A phenylalanine on a helix of the target, an EthD family reductase from a Planctomycetota bacterium, sits amid a largely nonpolar patch. An 85-residue minibinder is modelled with its β-sheet lying across it. Every structure and outcome here is computed, not measured in a lab.

Target: MFRLTAVYPAADGAKFDWDYYTTKHFDLVREACGPHGLVAAGAVQCVPGPDGSSPPYVAVANIDFESAEKFAAAFPVAAPILMGDIPNFTTIQPIITVGPVHS

Starting binder: QKLSSGELRPLSTRTYTEKVGDIEVKVTTWIFMRPDPDGETIWFIKSQLFEFKDEDGTWYMAGFVMIKLTKKEAEKVIKLIKEEQ

Here is the predicted structure of the unmutated complex.
Amino acid sequence: MFRLTAVYPAADGAKFDWDYYTTKHFDLVREACGPHGLVAAGAVQCVPGPDGSSPPYVAVANIDFESAEKFAAAFPVAAPILMGDIPNFTTIQPIITVGPVHS
Amino acid sequence: QKLSSGELRPLSTRTYTEKVGDIEVKVTTWIFMRPDPDGETIWFIKSQLFEFKDEDGTWYMAGFVMIKLTKKEAEKVIKLIKEEQ
């Protein structure tokens, strides 16, 4: 299994539209990646720590593909669509990493 | 292709091979622009896929850059990219 992780660092004054993200943006994820071995797509809404401190990230998303080859096939179609959609729900630039999943 | 949100404008797609040590890396780069919802700025978006092989198999890496530009800066970038076609 091969995973893309998108991390949205917390920033003062930054907006994050959770309704858009969890509906419209993930509809685009399923539409663009679904033909290419998409296994799962979801996000964590990060909560404050036990001391009430703000979390270092607003959100962490994981998009899982059956294989690295499926991810690579999806990338040309999916990357422009999904990255192009980011300004519609947030001002935050995500940190994006990809790799094989070990379990 | 344009999906449900924003006007995504493709500008360039290029594939080239680069050497890192003894390993050949195939790099595909996509460049796009779209307006920010603020109506005043333009996003420059660059996506890259790196493919390379070693004794253990085929490996992939990805690169992503998003930069907010003024409309004037975006026009200059579009002109430069078109001149490189």

That phenylalanine is the target's Phe75. All mutations are in the binder, and each variant is compared with the parent sequence, the best design so far.

## Variant 1

If built, would Ser4 to Ala with Phe64 to Val outbind the parent sequence?

Prediction: Probably not; they would be about even. On strand 4, valine gives up the target's Phe75 but keeps Met83 and Ile96, adding Pro94 and a backbone hydrogen bond to Gln93. These changes may offset each other. Ser4 had only grazed the target. The parent sequence stays.

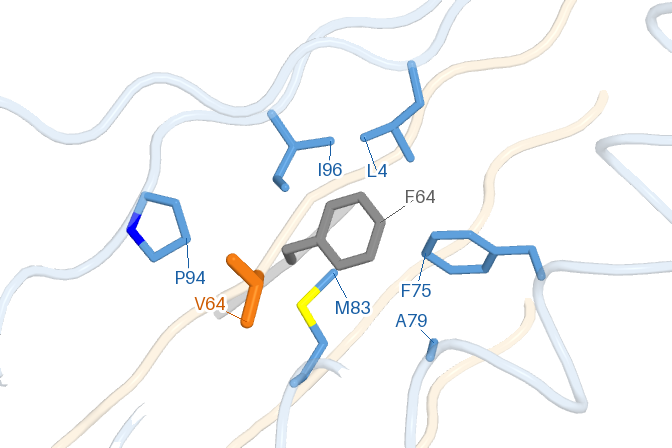
Phe64 to Val near target Phe75, Met83 and Ile96, with the old side chain gray, the new one orange and target residues blue. These views use one predicted model apiece and draw its polar contacts as dashes; the description keeps to bonds found in a majority of the models.

## Variant 2

Does Ser47 to Ala with Ala62 to Pro raise affinity?

Prediction: Yes, modelled affinity improves. On strand 3, position 47 sheds its hydroxyl and shifts from the target's Phe75 to Met83. Pro62 keeps alanine's contacts with target Phe75 and Val98. Both mutations plausibly suit this greasy surface, and both are carried forward.

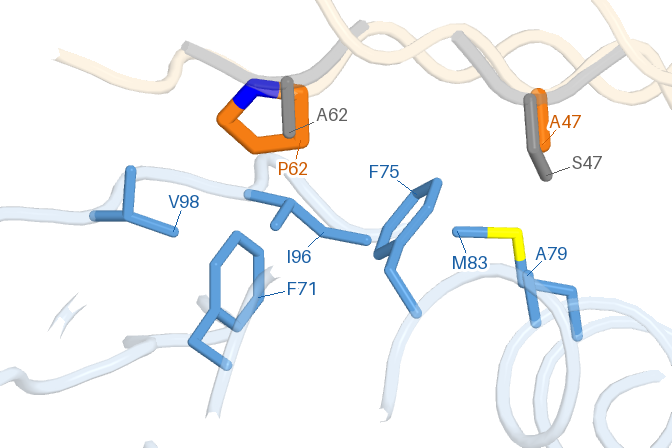
Ser47 to Ala and Ala62 to Pro near target Phe75, Met83 and Val98.

## Variant 3

Would I regret ordering Gln1 to Met with Ser5 to Asn?

Prediction: Probably; computed binding worsens. Position 1 has no steady contact either way, and position 5 merely stops brushing the target's Leu28. The contacts do not explain the loss.

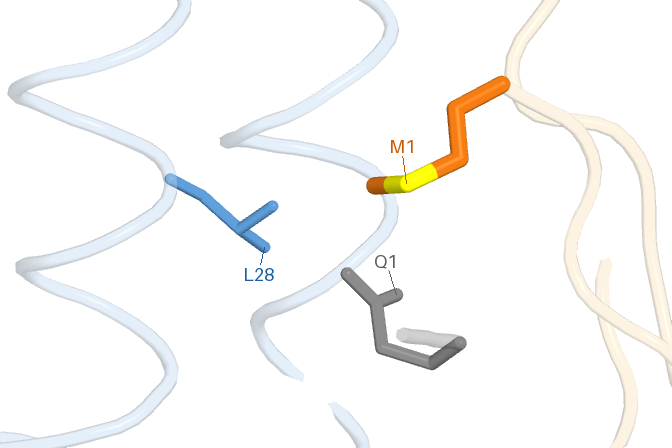
Gln1 to Met near target Leu28, with the old binder laid onto the new pose.

## Variant 4

Would a variant carrying Arg34 to Glu and Gln48 to Glu beat the parent sequence?

Prediction: Probably not; it falls short. Arg34, on strand 2, hydrogen-bonds to the backbone of the target's Gly84. Glutamate still touches that glycine but cannot donate the bond, a possible cause. Position 48 only skims target Phe75 in both forms.

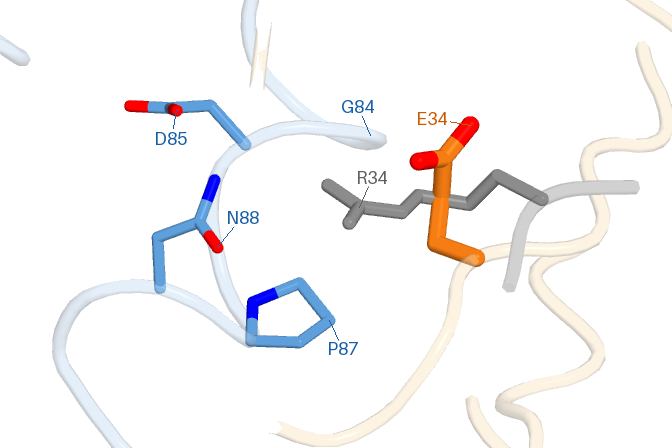
Arg34 to Glu near target Gly84, Asp85 and Asn88.

## Variant 5

Is Pro37 to Thr with Tyr60 to Glu a gain in affinity?

Prediction: No, expected affinity drops sharply, and the binder cannot be placed reliably. Pro37, in a loop, had rested on the target's Pro87, while Tyr60 covered its Ala68, Phe71 and Ala72. Putting polar groups at both nonpolar contacts may be too costly.

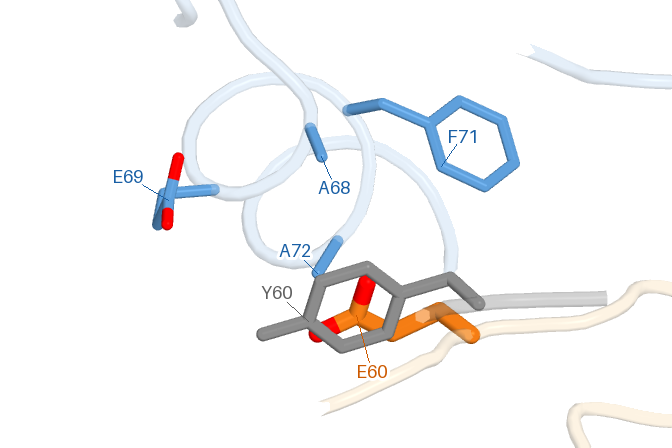
Tyr60 to Glu near target Ala68, Phe71 and Ala72.

## Variant 6

Would ordering Trp30 to Tyr with Phe64 to Ser be a mistake?

Prediction: Probably; modelled binding weakens. Tyr30 keeps the target's Phe75 and Pro76 and adds Pro80. Ser64 retains only target Met83, losing Ile86, Gln93, Pro94 and Ile96. A hydroxyl may sit poorly in this nonpolar spot, though either mutation could be responsible.

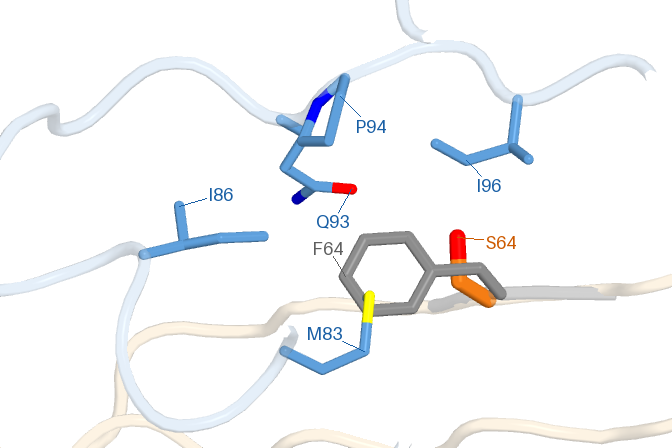
Phe64 to Ser near target Met83, Ile86, Pro94 and Ile96.

## Variant 7

If built, would Phe32 to Asn with Tyr60 to Phe bind better?

Prediction: Probably not; it trails the parent sequence. Phe60 keeps tyrosine's contacts and adds the target's Phe2. Asn32 only grazes target Pro80, which the phenylalanine had pressed against, so losing that ring seems the likelier cause.

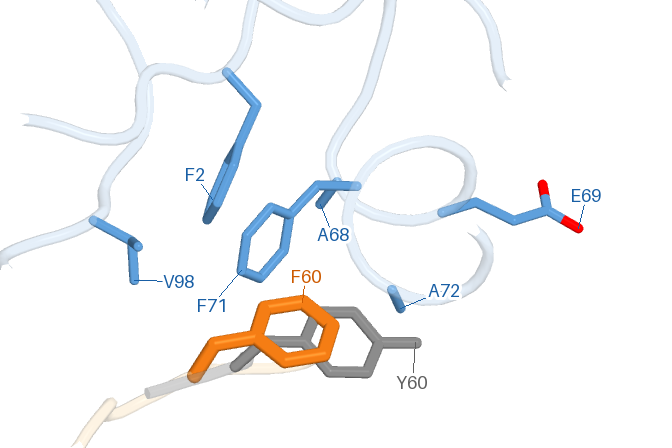
Tyr60 to Phe near target Phe2, Ala68, Phe71 and Ala72.

## Variant 8

Does Leu49 to Lys with Val65 to Lys increase affinity?

Prediction: No, computed affinity falls. Leu49, on strand 3, lies against the target's Phe71, Ala72 and Phe75. Lysine keeps only Phe75, and its charge probably suits the patch poorly. Position 65 remains marginal to the interface.

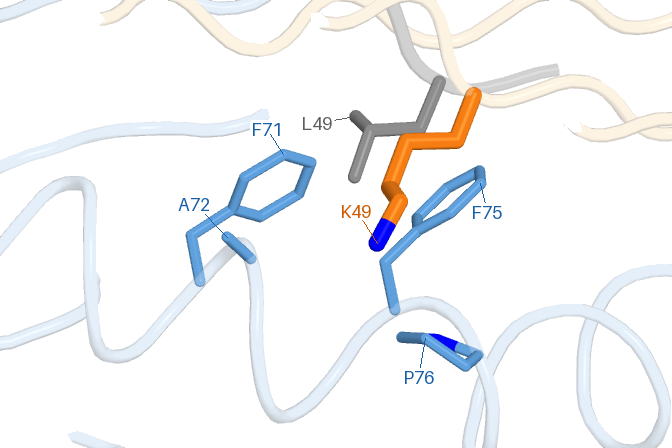
Leu49 to Lys near target Phe71, Ala72 and Phe75.

## Variant 9

Is Ser4 to Asn with Trp43 to Lys an order I would regret?

Prediction: Probably; expected binding is far worse, with no dependable pose. Ser4 was peripheral, whereas Trp43 lay against the target's Pro87. Aromatic rings pack well on proline, making the tryptophan's loss the stronger suspect.

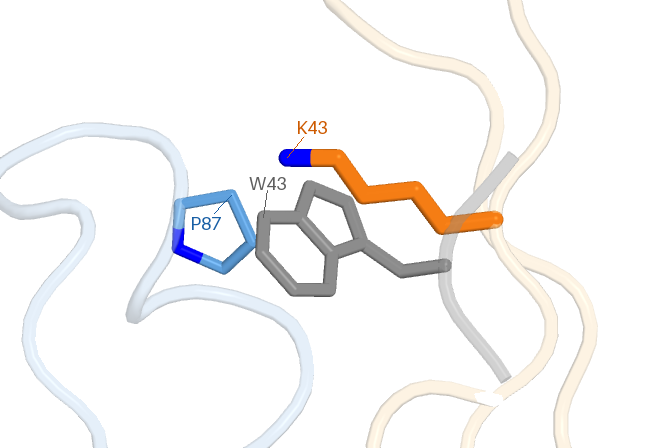
Trp43 to Lys near target Pro87, with the variant laid onto the earlier design's pose.

## Variant 10

Would Ser4 to Asp with Arg34 to Glu outdo the parent sequence?

Prediction: Probably not; it comes out behind. Asp4 loses serine's faint touch on the target's Leu28 and Glu31. Glu34 again forfeits the hydrogen bond to target Gly84, a loss shared with variant 4 that points toward the arginine.

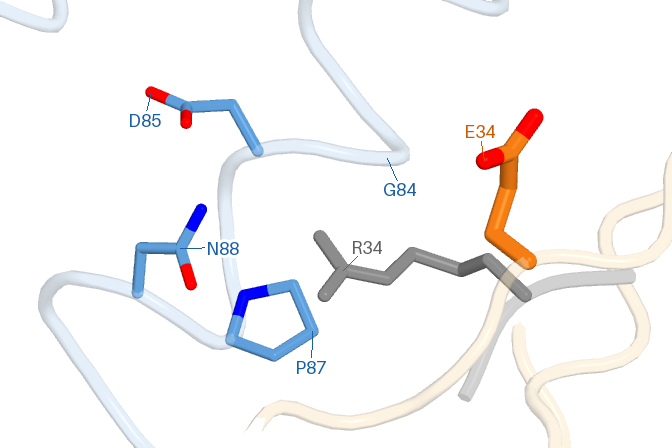
Arg34 to Glu near target Gly84, Pro87 and Asn88.

## Variant 11

Is Phe32 to Ala with Leu49 to Gln an affinity gain?

Prediction: No, modelled affinity falls steeply and the pose becomes uncertain. Alanine removes the ring that met the target's Pro80, and glutamine brings a polar amide to the spot facing its Phe71 and Phe75. Both changes plausibly contribute.

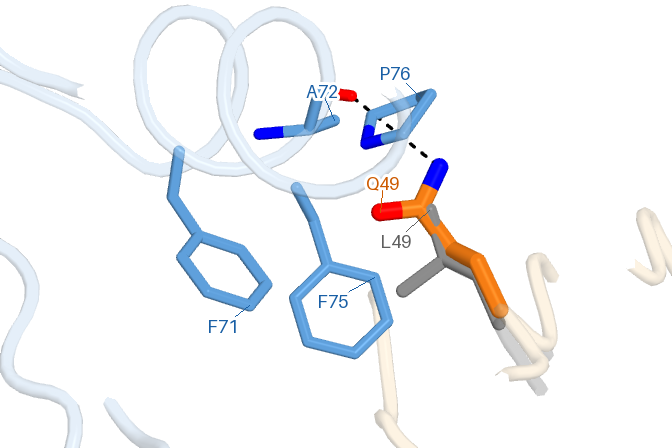
Leu49 to Gln near target Phe71, Ala72 and Phe75.

## Variant 12

Would I regret choosing Glu7 to Arg with Trp59 to Leu?

Prediction: Not really; computed binding is about the same. On helix 1, Arg7 settles against the target's Ile81, which glutamate barely reached. Position 59 has no steady contact either way. Small losses elsewhere may cancel the gain, and neither mutation is kept.

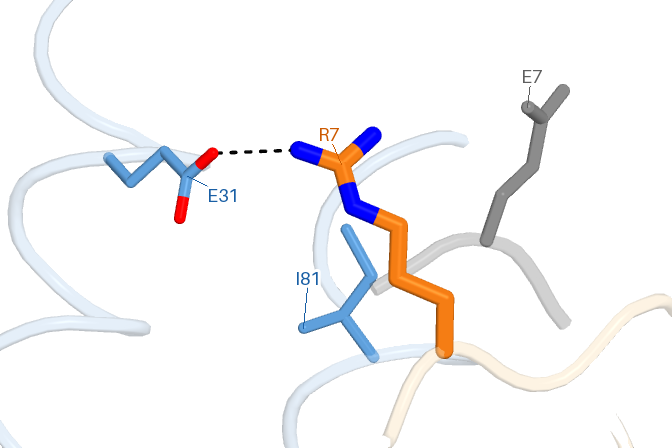
Glu7 to Arg near target Glu31 and Ile81.

## Variant 13

If built, would Ser5 to Thr with Arg34 to Met be the stronger binder?

Prediction: Probably not; it falls short. Thr5 gains the target's Val77 and Ile81, but Met34 cannot make the bond to its Gly84. Binder residues 64 and 66 also lose their backbone hydrogen bonds to target Gln93. Since a neutral replacement also accompanies a loss, glutamate's charge may not be the whole problem at position 34.

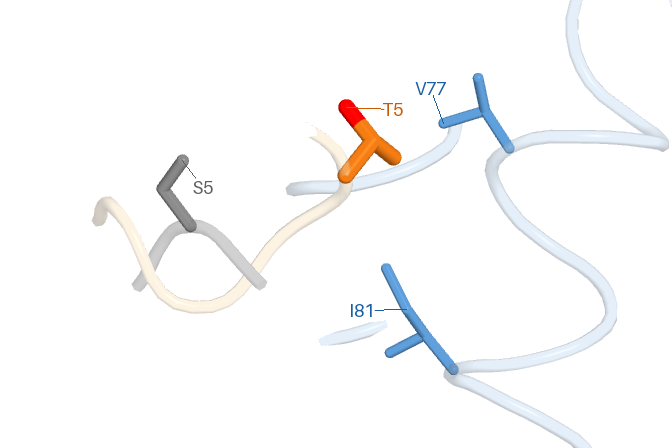
Ser5 to Thr near target Val77 and Ile81, with the old binder laid onto the new pose.

## Variant 14

Does Gln1 to Glu with Leu49 to Glu improve affinity?

Prediction: No, expected affinity is far lower. Position 1 stays out of contact. Glu49 loses the target's Phe71 and sets a carboxylate against its Ala72 and Phe75, probably at a high cost in shed water. New contacts from the binder's Lys2, including a salt bridge to target Asp17, do not rescue it.

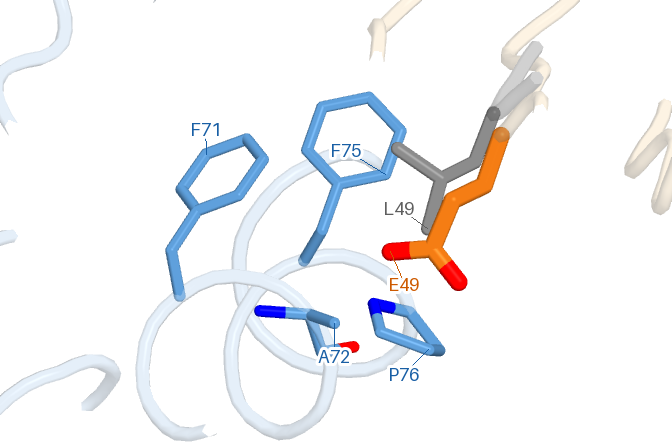
Leu49 to Glu near target Phe71, Ala72 and Phe75.

## Variant 15

Would I be sorry to order Lys2 to Val with Ile45 to Met?

Prediction: No, modelled binding improves. Ile45, on strand 3, touched only the target's Met83, while the longer, flexible methionine also reaches Gly84 and Pro87. Position 2 makes no steady contact before or after, so Met45 is the likelier source. Both mutations join the parent sequence.

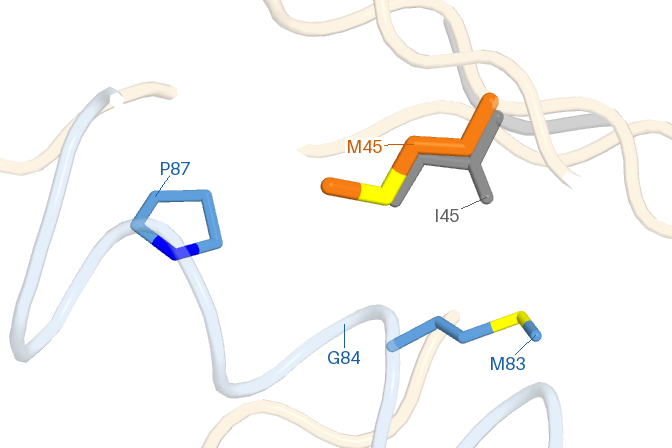
Ile45 to Met near target Met83, Gly84 and Pro87.

## Variant 16

Would Gly6 to Tyr with Trp30 to Gln surpass the parent sequence?

Prediction: Most likely, yes. Gln30 gives up tryptophan's contact with the target's Phe75, but packs against Pro76 and Pro80 and hydrogen-bonds to the Pro76 backbone. That bond may explain the gain, although Tyr6, with no steady contact, could act indirectly. Both are carried forward.

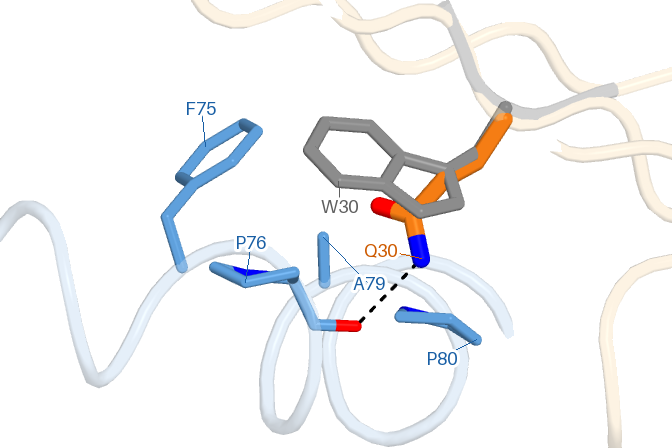
Trp30 to Gln near target Phe75, Pro76 and Pro80.

## Variant 17

Is Val27 to Thr with Phe64 to Ala a gain in affinity?

Prediction: No, computed affinity is essentially unchanged. Position 27 has no steady contact. Ala64 keeps only the target's Met83, much as serine did, while the binder's Arg34 gains a hydrogen bond to target Asn88. Lost bulk alone therefore seems not to explain variant 6. The parent sequence stays.

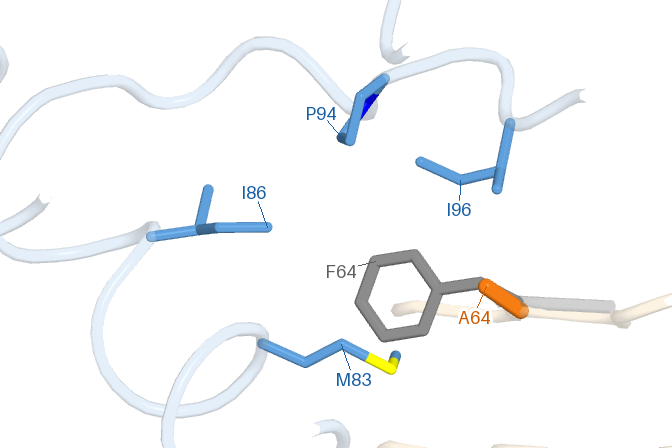
Phe64 to Ala near target Met83, Ile86, Pro94 and Ile96.

## What the target wants

The best design is variant 16, which carries Val2, Tyr6, Gln30, Met45, Ala47 and Pro62. It has a confidently modelled interface and is predicted to bind far better than the start.

Final binder: QVLSSYELRPLSTRTYTEKVGDIEVKVTTQIFMRPDPDGETIWFMKAQLFEFKDEDGTWYMPGFVMIKLTKKEAEKVIKLIKEEQ

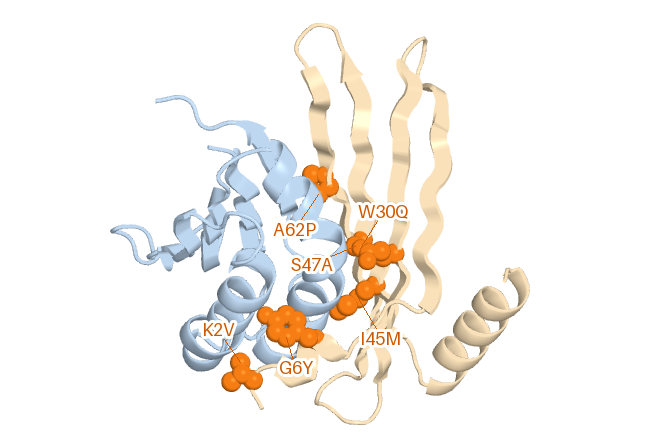
The final complex, with the target pale blue, the binder pale orange and side chains that differ from the start as orange spheres.

Because mutations came in pairs, each position's role is inferred. The predictions favor a nonpolar sheet face, with Leu49, Tyr60, Ala47 and Pro62 covering the surface around the target's Phe71 and Phe75. They favor binder rings against target prolines, Phe32 on Pro80 and Trp43 and Pro37 on Pro87, with the flexible Met45 spanning target Met83 to Pro87.

The favored polar side chains, Gln30 and Arg34, can donate hydrogen bonds to the target backbone at Pro76 and Gly84. Binder residues 64 and 66 add backbone bonds to target Gln93, and position 64 tolerates smaller nonpolar side chains despite phenylalanine's many contacts.

The predictions argue against polar or charged residues at binder position 49, replacing Arg34, removing the rings at 32 or 43, and placing glutamate at 60.